Sequence edits in an antibody Fv designed against the phosphocarrier protein HPr

The target, HPr: MKNIIVHVPFEEGLHARPASEITKLCQKFVSDITFIKDTTQIDPKSILGILTLGAGKGDEIRVEVSGEDEEEAVKAIEEFFKEA

The starting Fv: VH: QVQLVESGGGVVRPGRSLRLSCAASGFTFSKYEFNWVRQAPGKGLEWVAYISTGGAIKYYRDSVKGRFTISRDDSKNTLYLQMNSLRTEDTAVYYCARQPKLTIDDDGNVSRTVVWGLGTTVTVSS VL: DIVMTQSPLSLSVTPGEPASISCRSSQSLLVPDGINLLDWYLQKPGHSPQLLIYLASNRYSGVPDRFSGSGSGTEYTLKISRVEAEDVGVYYCMQRSPLSTTFGQGTKLEIK

Predicted structure:
Amino acid sequence: MKNIIVHVPFEEGLHARPASEITKLCQKFVSDITFIKDTTQIDPKSILGILTLGAGKGDEIRVEVSGEDEEEAVKAIEEFFKEA
Amino acid sequence: QVQLVESGGGVVRPGRSLRLSCAASGFTFSKYEFNWVRQAPGKGLEWVAYISTGGAIKYYRDSVKGRFTISRDDSKNTLYLQMNSLRTEDTAVYYCARQPKLTIDDDGNVSRTVVWGLGTTVTVSS
Amino acid sequence: DIVMTQSPLSLSVTPGEPASISCRSSQSLLVPDGINLLDWYLQKPGHSPQLLIYLASNRYSGVPDRFSGSGSGTEYTLKISRVEAEDVGVYYCMQRSPLSTTFGQGTKLEIK
């Protein structure tokens, strides 16, 4: 299992196009992925989960990844959140 | 053909346990989240529990917390609901439902696919 | 929990006439994206529920265009422009939030 912390760089937060793009990215991996904000945990492979997480610009998200392709998934997620 | 089939319902006395199963076919079970939804005789729909892809995240309605456990076995394409300390108010038809995957296309449109089972009946009576 | 309140709870309609069903939520279901997290289901007698409208206004695949959904925030409406005999059943609104899902009480639609 891998754990990382990311910060939301997008002006619109994890909504609209960023929400769609991170959902599609996470769906490419077989690993189990969890996004955690405050006390809320969601499956980012679900667009509903992303939208209801309520993450805005600058928010901290803990990402937990466990599975066969966990290293590739973590790398891709880190790169996604580094771009603005 | 996409299908969900519930089983394991029956008649039991209060305080007993039952385990419901939901067998899935026609799709890649491991890629989906699931819910249990119940309907008491002559009443409306009531959400019971949720389980994420892989099973790391679970949520329950307050009235069943501590008594019910949702679980999944991806190798068997099966969803479960373990129901302990059953009460008469748990009497209902229990449906398993596949959480839809929402897809947002490049124009921002959202699409959704929904699959429900046929239900299995649980009766809790003295 | 978010409380979903439907009205009317029962509706008797002459075939070919319109029908309208309201759903009110105790909290806004609108996210900043302009998306309303509200679905409409129909449960026909003896069947499991089937999706009609998702995200307030989108018709599900295969649903006739006489069904339409509208509303935002805390107030939503399902409309049937011309009721047909096959539309008989109980209509539910449903919301999904990060921690729970709730249904309205249901609206039973019957043919006069």
């Amino acid at each position: 299992m891998k754990n990382i912390i990311v910060h939301v760089p997008f002006e619109e937060g994890l909504h609209a196009r960023p929400a769609s793009e991170i959902t599609k990215l996470c769906q490419k991996f077989v690993s189990d992925i969890t996004f955690i904000k405050d006390t809320t945990q969601i499956d980012p492979k679900s667009i509903l989960g992303i939208l209801t997480l309520g993450a805005g610009k600058g928010d901290e998200i803990r990402v937990e990844v466990s599975g066969e392709d966990e290293e590739e998934a973590v790398k891709a997620i880190e790169e996604f959140f580094k771009e603005a | 053909q996409v299908q969900l089939v519930e089983s394991g319902g029956g008649v039991v006395r209060p305080g007993r346990s039952l385990r419901l199963s939901c067998a899935a076919s026609g799709f890649t079970f491991s890629k989906y989240e699931f819910n249990w939804v119940r309907q008491a005789p002559g009443k409306g729909l009531e959400w019971v529990a949720y389980i994420s892809t892989g099973g790391a995240i679970k949520y329950y309605r307050d009235s069943v917390k501590g008594r019910f456990t949702i679980s999944r076995d991806d190798s068997k394409n099966t969803l479960y609901l373990q129901m302990n300390s059953l009460r008469t108010e748990d009497t209902a038809v229990y449906y398993c439902a596949r959480q839809p995957k929402l897809t947002i296309d490049d124009d921002g449109n959202v699409s959704r696919t929904v699959v429900w089972g046929l239900g299995t009946t649980v009766t809790v009576s003295s | 929990d978010i409380v979903m309140t439907q009205s009317p709870l029962s509706l008797s309609v002459t075939p070919g006439e319109p029908a309208s069903i309201s759903c009110r939520s105790s909290q806004s279901l609108l996210v900043p994206d302009g998306i309303n997290l509200l679905d409409w289901y129909l449960q026909k007698p003896g069947h499991s529920p089937q999706l009609l409208i998702y995200l307030a206004s989108n018709r599900y695949s295969g649903v006739p265009d006489r069904f339409s959904g509208s509303g935002s925030g805390t107030e939503y409406t399902l409309k049937i422009s011309r009721v047909e005999a096959e539309d008989v059943g109980v209509y539910y609104c449903m919301q999904r939030s990060p921690l729970s899902t709730t249904f309205g009480q249901g609206t039973k639609l019957e043919i006069k």

The site on HPr combined a hydrophobic helical patch, around Ile47 and Leu48, with polar strand and loop residues such as Thr34, Gln41, Asp43 and Ser46. His15, Ala16 and Ser20 formed another part of it. All structures and binding outcomes here are computational predictions, and none came from an assay.

Binder residues carry the label VH or VL and are numbered sequentially along each chain; unlabelled residues belong to HPr. Each variant was made from, and compared with, the best design so far, called the parent sequence.

The first variant changed VH Glu33 to Tyr in CDR-H1. The glutamate had hydrogen-bonded to Ser46 while lying near the similarly charged Asp43. According to the prediction, the edit made the binder worse at holding HPr. The complex could not be modelled confidently, but the lost hydrogen bond or added bulk may have outweighed any relief from repulsion.

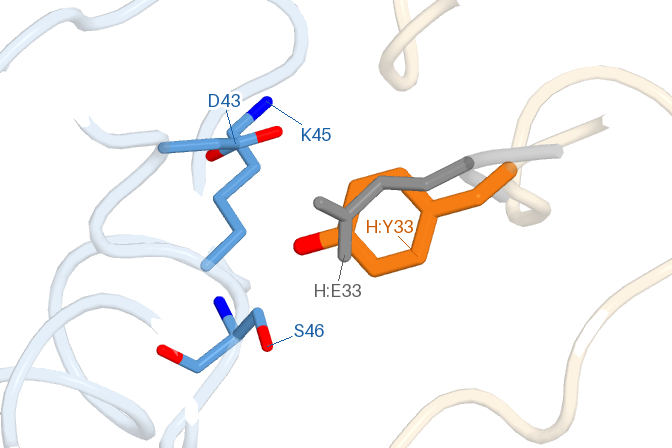
VH Glu33 to Tyr beside Asp43, Lys45 and Ser46, with the old side chain gray, the new one orange and HPr residues blue. In every panel, a dashed line is a polar contact in that particular model; only those that persist from model to model count as bonds in the text.

VH Ser52 to Met replaced a CDR-H2 residue that only grazed Asp43. The bottom line was poorer predicted binding. No reliable arrangement emerged, so crowding by the longer side chain was only a possible explanation.

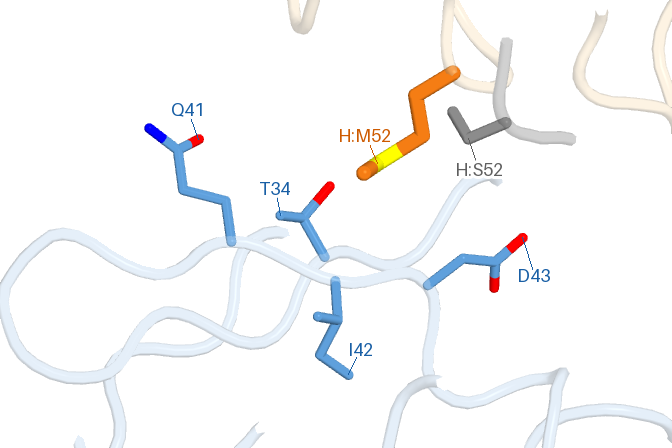
VH Ser52 to Met, with HPr Thr34, Gln41, Ile42 and Asp43.

In the same loop, VH Ala56 to Ser altered a residue in faint contact with Thr34. This variant was expected to far surpass the parent sequence in binding, and it took over that role. The serine hydrogen-bonded to Asp32 and Thr34, and its backbone also bonded to Asp32. Elsewhere, VH Asp105 gained a salt bridge with Lys24, and VL Pro98 settled against Leu48 and Gly49. A small hydroxyl probably suited these polar strand residues, which a methyl group could not hydrogen-bond to.

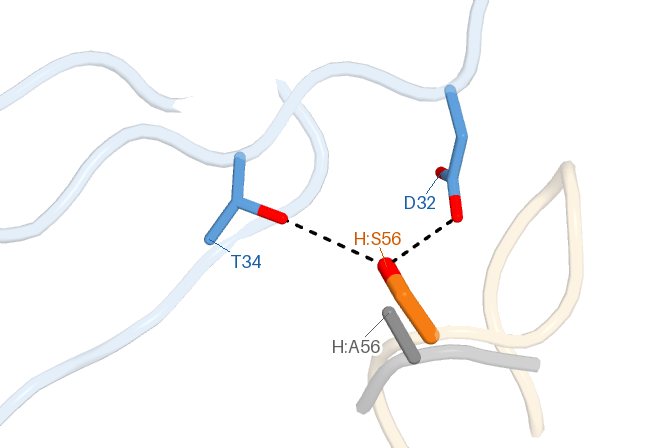
VH Ala56 to Ser, with HPr Asp32 and Thr34.

VH Leu102 to Ile reshaped a CDR-H3 side chain that rested on Leu48. This variant was expected to bind more weakly than the parent sequence. Isoleucine lay against Ile47 instead, and the Lys24 salt bridge disappeared, although VH Ile57 gained contact with Gln41. Branching nearer the backbone apparently fitted the patch less well.

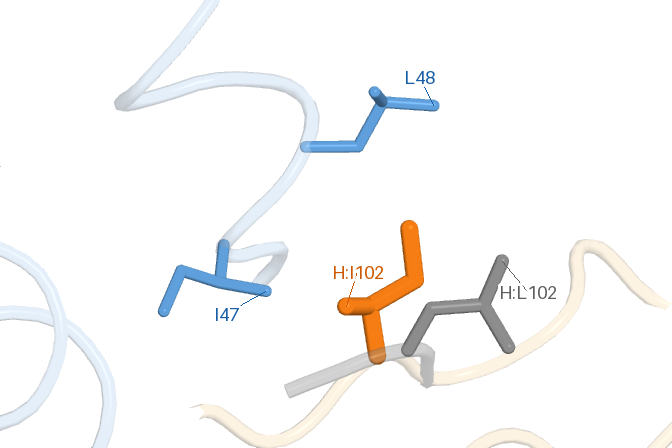
VH Leu102 to Ile, with HPr Ile47 and Leu48.

VH Tyr59 to Asn came together with VH Gln99 to Leu. The CDR-H2 tyrosine had hydrogen-bonded to the Gln41 backbone, while the CDR-H3 glutamine had no consistent contact. Introducing the pair sharply lowered predicted affinity and left the binding geometry uncertain. Asparagine may have been too short to reach Gln41, but neither edit was tested alone.

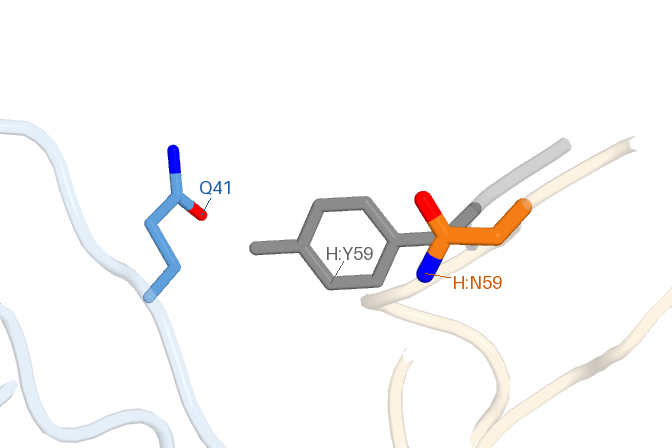
VH Tyr59 to Asn, with HPr Gln41.

Another variant paired VH Ile57 to Thr with VH Leu102 to Gln. The CDR-H2 isoleucine had lain across Thr34, Ile42 and Asp43, and the leucine against Leu48. Computed binding went down steeply, and no trustworthy complex resulted. Making both side chains polar plausibly weakened hydrophobic packing, though their shares of the loss were unknown.

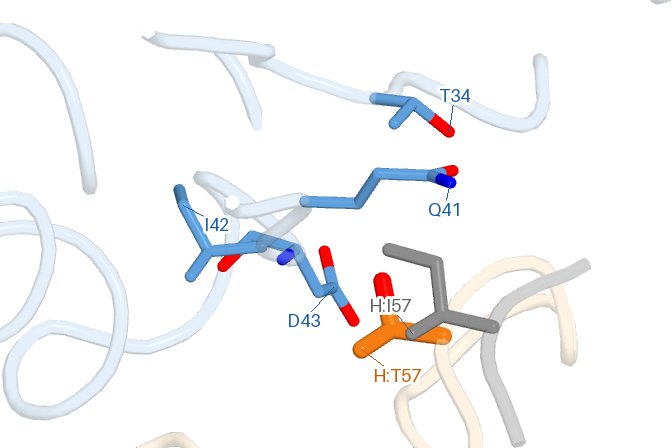
VH Ile57 to Thr, overlaid on the parent sequence's pose, with HPr Thr34, Gln41, Ile42 and Asp43.

VH Ser52 to Arg replaced a serine that by now sat against Asp43. According to the prediction, the binder became much worse at holding HPr. It could not be placed with confidence. Although arginine can pair with aspartate, there was probably too little room, as with methionine.

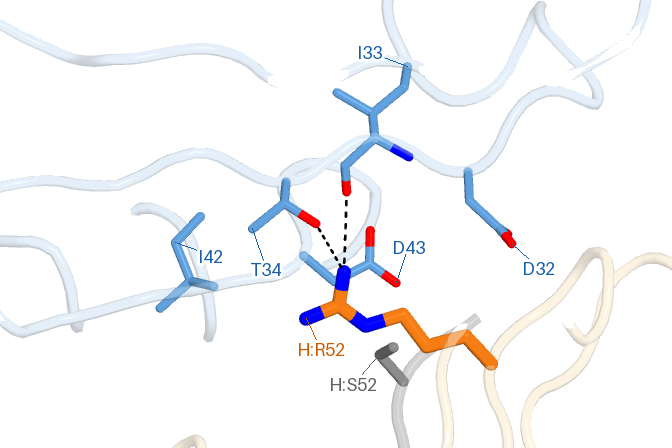
VH Ser52 to Arg, with HPr Asp32, Ile33, Thr34, Ile42 and Asp43.

VL Pro32 to Ser in CDR-L1 was combined with VL Arg96 to Pro in CDR-L3. The old residues had touched His15 and Leu48, respectively. The result was greatly improved predicted binding, and both edits entered the parent sequence. Both contacts persisted, and the serine added a hydrogen bond to the Ala16 backbone. The VH Ile104 backbone bonded to Ser20, VH Ile57 met Gln41, and VH Asp106 replaced VH Asp105 opposite Lys24, while VH Ser56 lost some hydrogen bonding. The serine's new bond or the removal of a charge beside Leu48 could have helped, but the two edits were never separated.

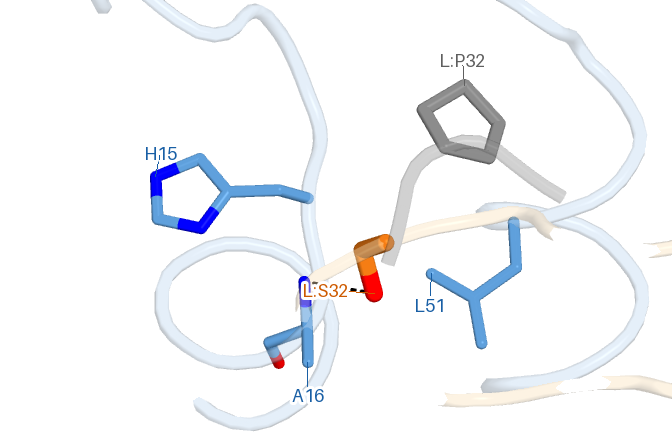
VL Pro32 to Ser, with HPr His15, Ala16 and Leu51.

VH Ser52 to Ala removed the hydroxyl from the residue lying against Asp43. The variant was expected to fall short of the parent sequence in binding. Alanine still touched Asp43, but VH Thr53 lost its packing there and VH Ser56 lost its bond to Asp32. The hydroxyl may therefore have helped position the surrounding loop.

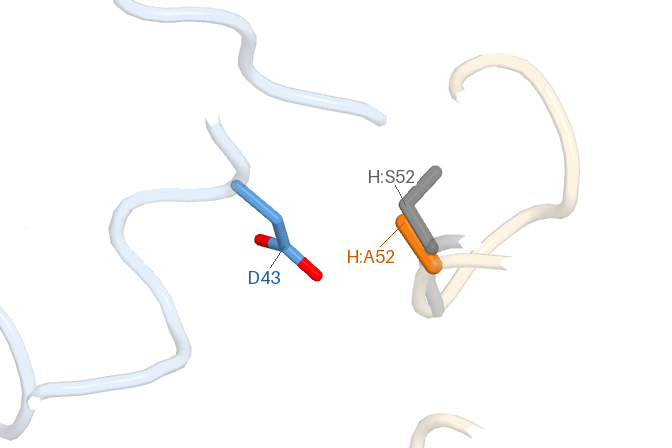
VH Ser52 to Ala, with HPr Asp43.

VH Gly54 to Tyr in CDR-H2 and VH Gln99 to Trp enlarged residues that had brushed Asp32 and Leu48, respectively. The variant was expected to bind less tightly than the parent sequence. Tyrosine lay against Val30 and Asp32 and hydrogen-bonded to the Val30 backbone, whereas tryptophan made no lasting contact. These contacts did not explain the decline.

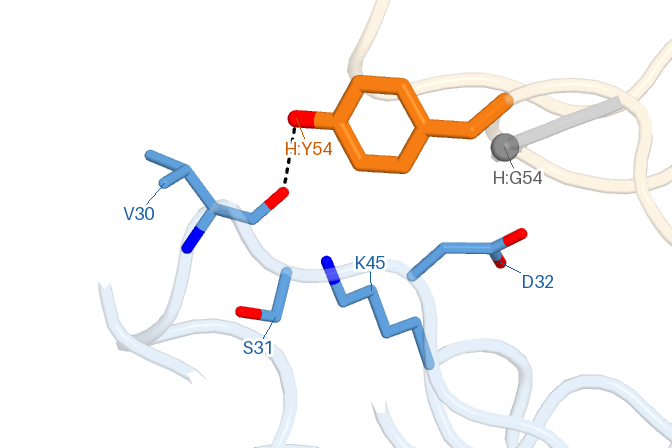
VH Gly54 to Tyr, with HPr Val30, Ser31, Asp32 and Lys45.

VH Arg112 to Tyr changed a CDR-H3 residue at the fringe of Leu48. Introducing it raised predicted affinity, and the variant became the parent sequence. Tyrosine also only skimmed Leu48. VL Leu99 gained contact with Thr52, while VL Leu37 and VL Pro96 lost theirs with Leu48. The contacts offered no clear reason, so the benefit may have been indirect.

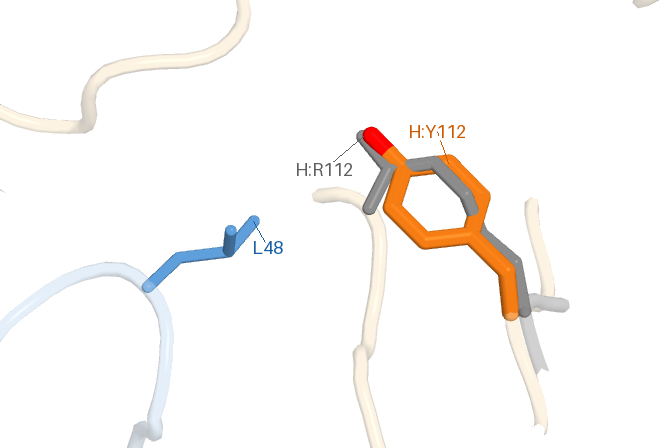
VH Arg112 to Tyr, with HPr Leu48.

VL Ser97 to Asp put a charge on a CDR-L3 residue that lightly touched Thr52. Modelled binding stayed about level, and the parent sequence was retained. Aspartate pressed against Thr52 as VL Leu99 lost that contact, and VL Pro96 returned to Leu48, suggesting a roughly even exchange.

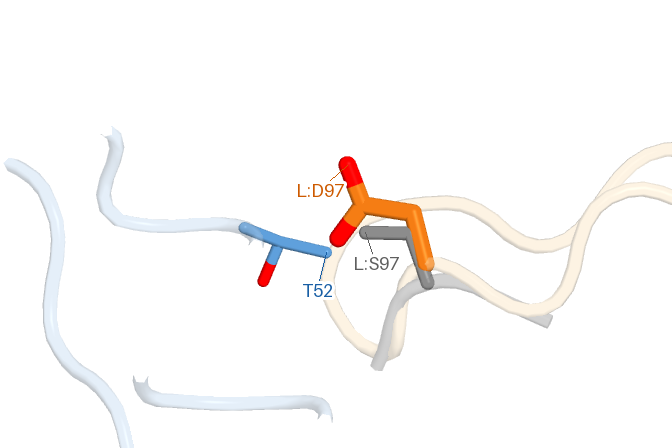
VL Ser97 to Asp, with HPr Thr52.

VL Asp33 to Ser replaced a CDR-L1 residue that touched His15 and Ala16, hydrogen-bonded to the Ala16 backbone and lay near the negative Glu12. According to the prediction, the binder held HPr about as well as before, and the edit was not kept. Serine made no stable contact, so relief from repulsion perhaps offset the lost interactions.

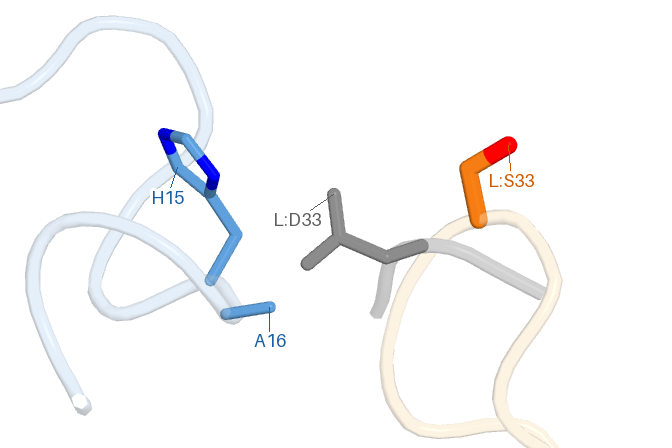
VL Asp33 to Ser, with HPr His15 and Ala16.

VH Ser52 to Glu was paired with VL Asp33 to Gly, changing the serine against Asp43 and the aspartate against His15 and Ala16. The upshot was far poorer predicted binding. Glutamate touched Asp43, bringing its negative charge near both that residue and Asp32, and VH Thr53 lost its packing on Asp43. Glycine scarcely reached His15. Repulsion and crowding were likely contributors, although a cost from the glycine could not be excluded.

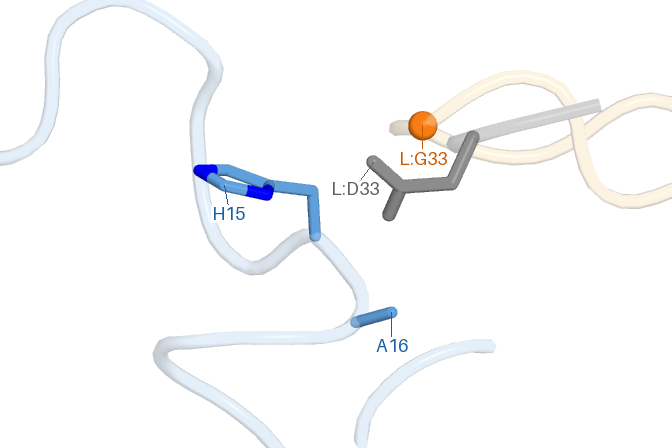
VL Asp33 to Gly, with HPr His15 and Ala16.

VH Leu102 to Gly removed a side chain that now covered Ile47 and Leu48. The variant was expected to trail the parent sequence in binding. Glycine made only glancing contact with Ile47, and the Lys24 salt bridge was lost. VH Tyr112 met Leu48, VL Ile35 met Leu51 and VL Ser97 hydrogen-bonded to Thr52, but these apparently could not make up for the losses.

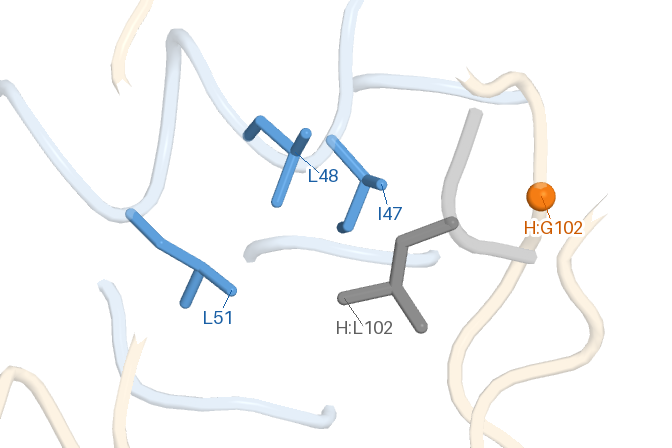
VH Leu102 to Gly, with HPr Ile47, Leu48 and Leu51.

The best design overall carried VH Ala56 to Ser, VH Arg112 to Tyr, VL Pro32 to Ser and VL Arg96 to Pro. Its interface was modelled confidently, and it was predicted to bind far better than the starting Fv.

Its sequence: VH: QVQLVESGGGVVRPGRSLRLSCAASGFTFSKYEFNWVRQAPGKGLEWVAYISTGGSIKYYRDSVKGRFTISRDDSKNTLYLQMNSLRTEDTAVYYCARQPKLTIDDDGNVSYTVVWGLGTTVTVSS VL: DIVMTQSPLSLSVTPGEPASISCRSSQSLLVSDGINLLDWYLQKPGHSPQLLIYLASNRYSGVPDRFSGSGSGTEYTLKISRVEAEDVGVYYCMQPSPLSTTFGQGTKLEIK

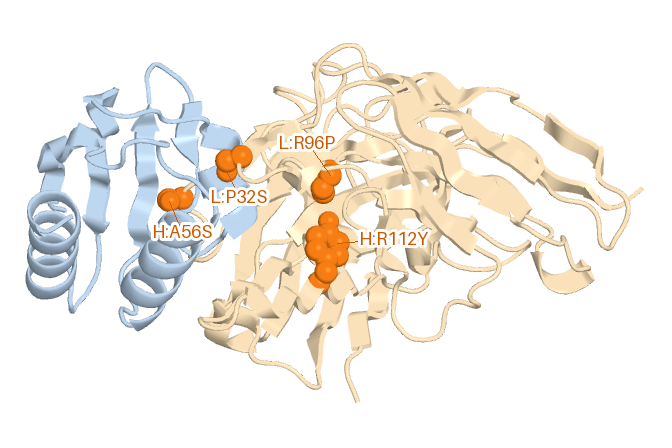
The whole final complex, with HPr pale blue, the binder pale orange and side chains that differ from the start as orange spheres.

Against HPr's polar strands and Asp43, the predictions favored small hydroxyl-bearing residues, namely serine at VH 52 and VH 56. Beside them, VH Thr53 bonded to Asp43, VH Ile57 supplied nonpolar packing, VH Tyr59 reached the Gln41 backbone and VH Glu33 bonded to Ser46. Against Ile47 and Leu48, they favored leucine at VH 102, accompanied by VH Ile104 and an aspartate paired with Lys24. They also preferred tyrosine to arginine at VH 112, and VL Ser32 with VL Pro96 as a pair, while VL 33 tolerated serine and VL 97 aspartate. They argued against large or charged residues at VH 52, or losing its hydroxyl, against tyrosine at VH 33, and against reshaping or removing the side chain at VH 102. Paired edits that made VH 57 and VH 102 polar, or VH 54 and VH 99 bulky, were also disfavored.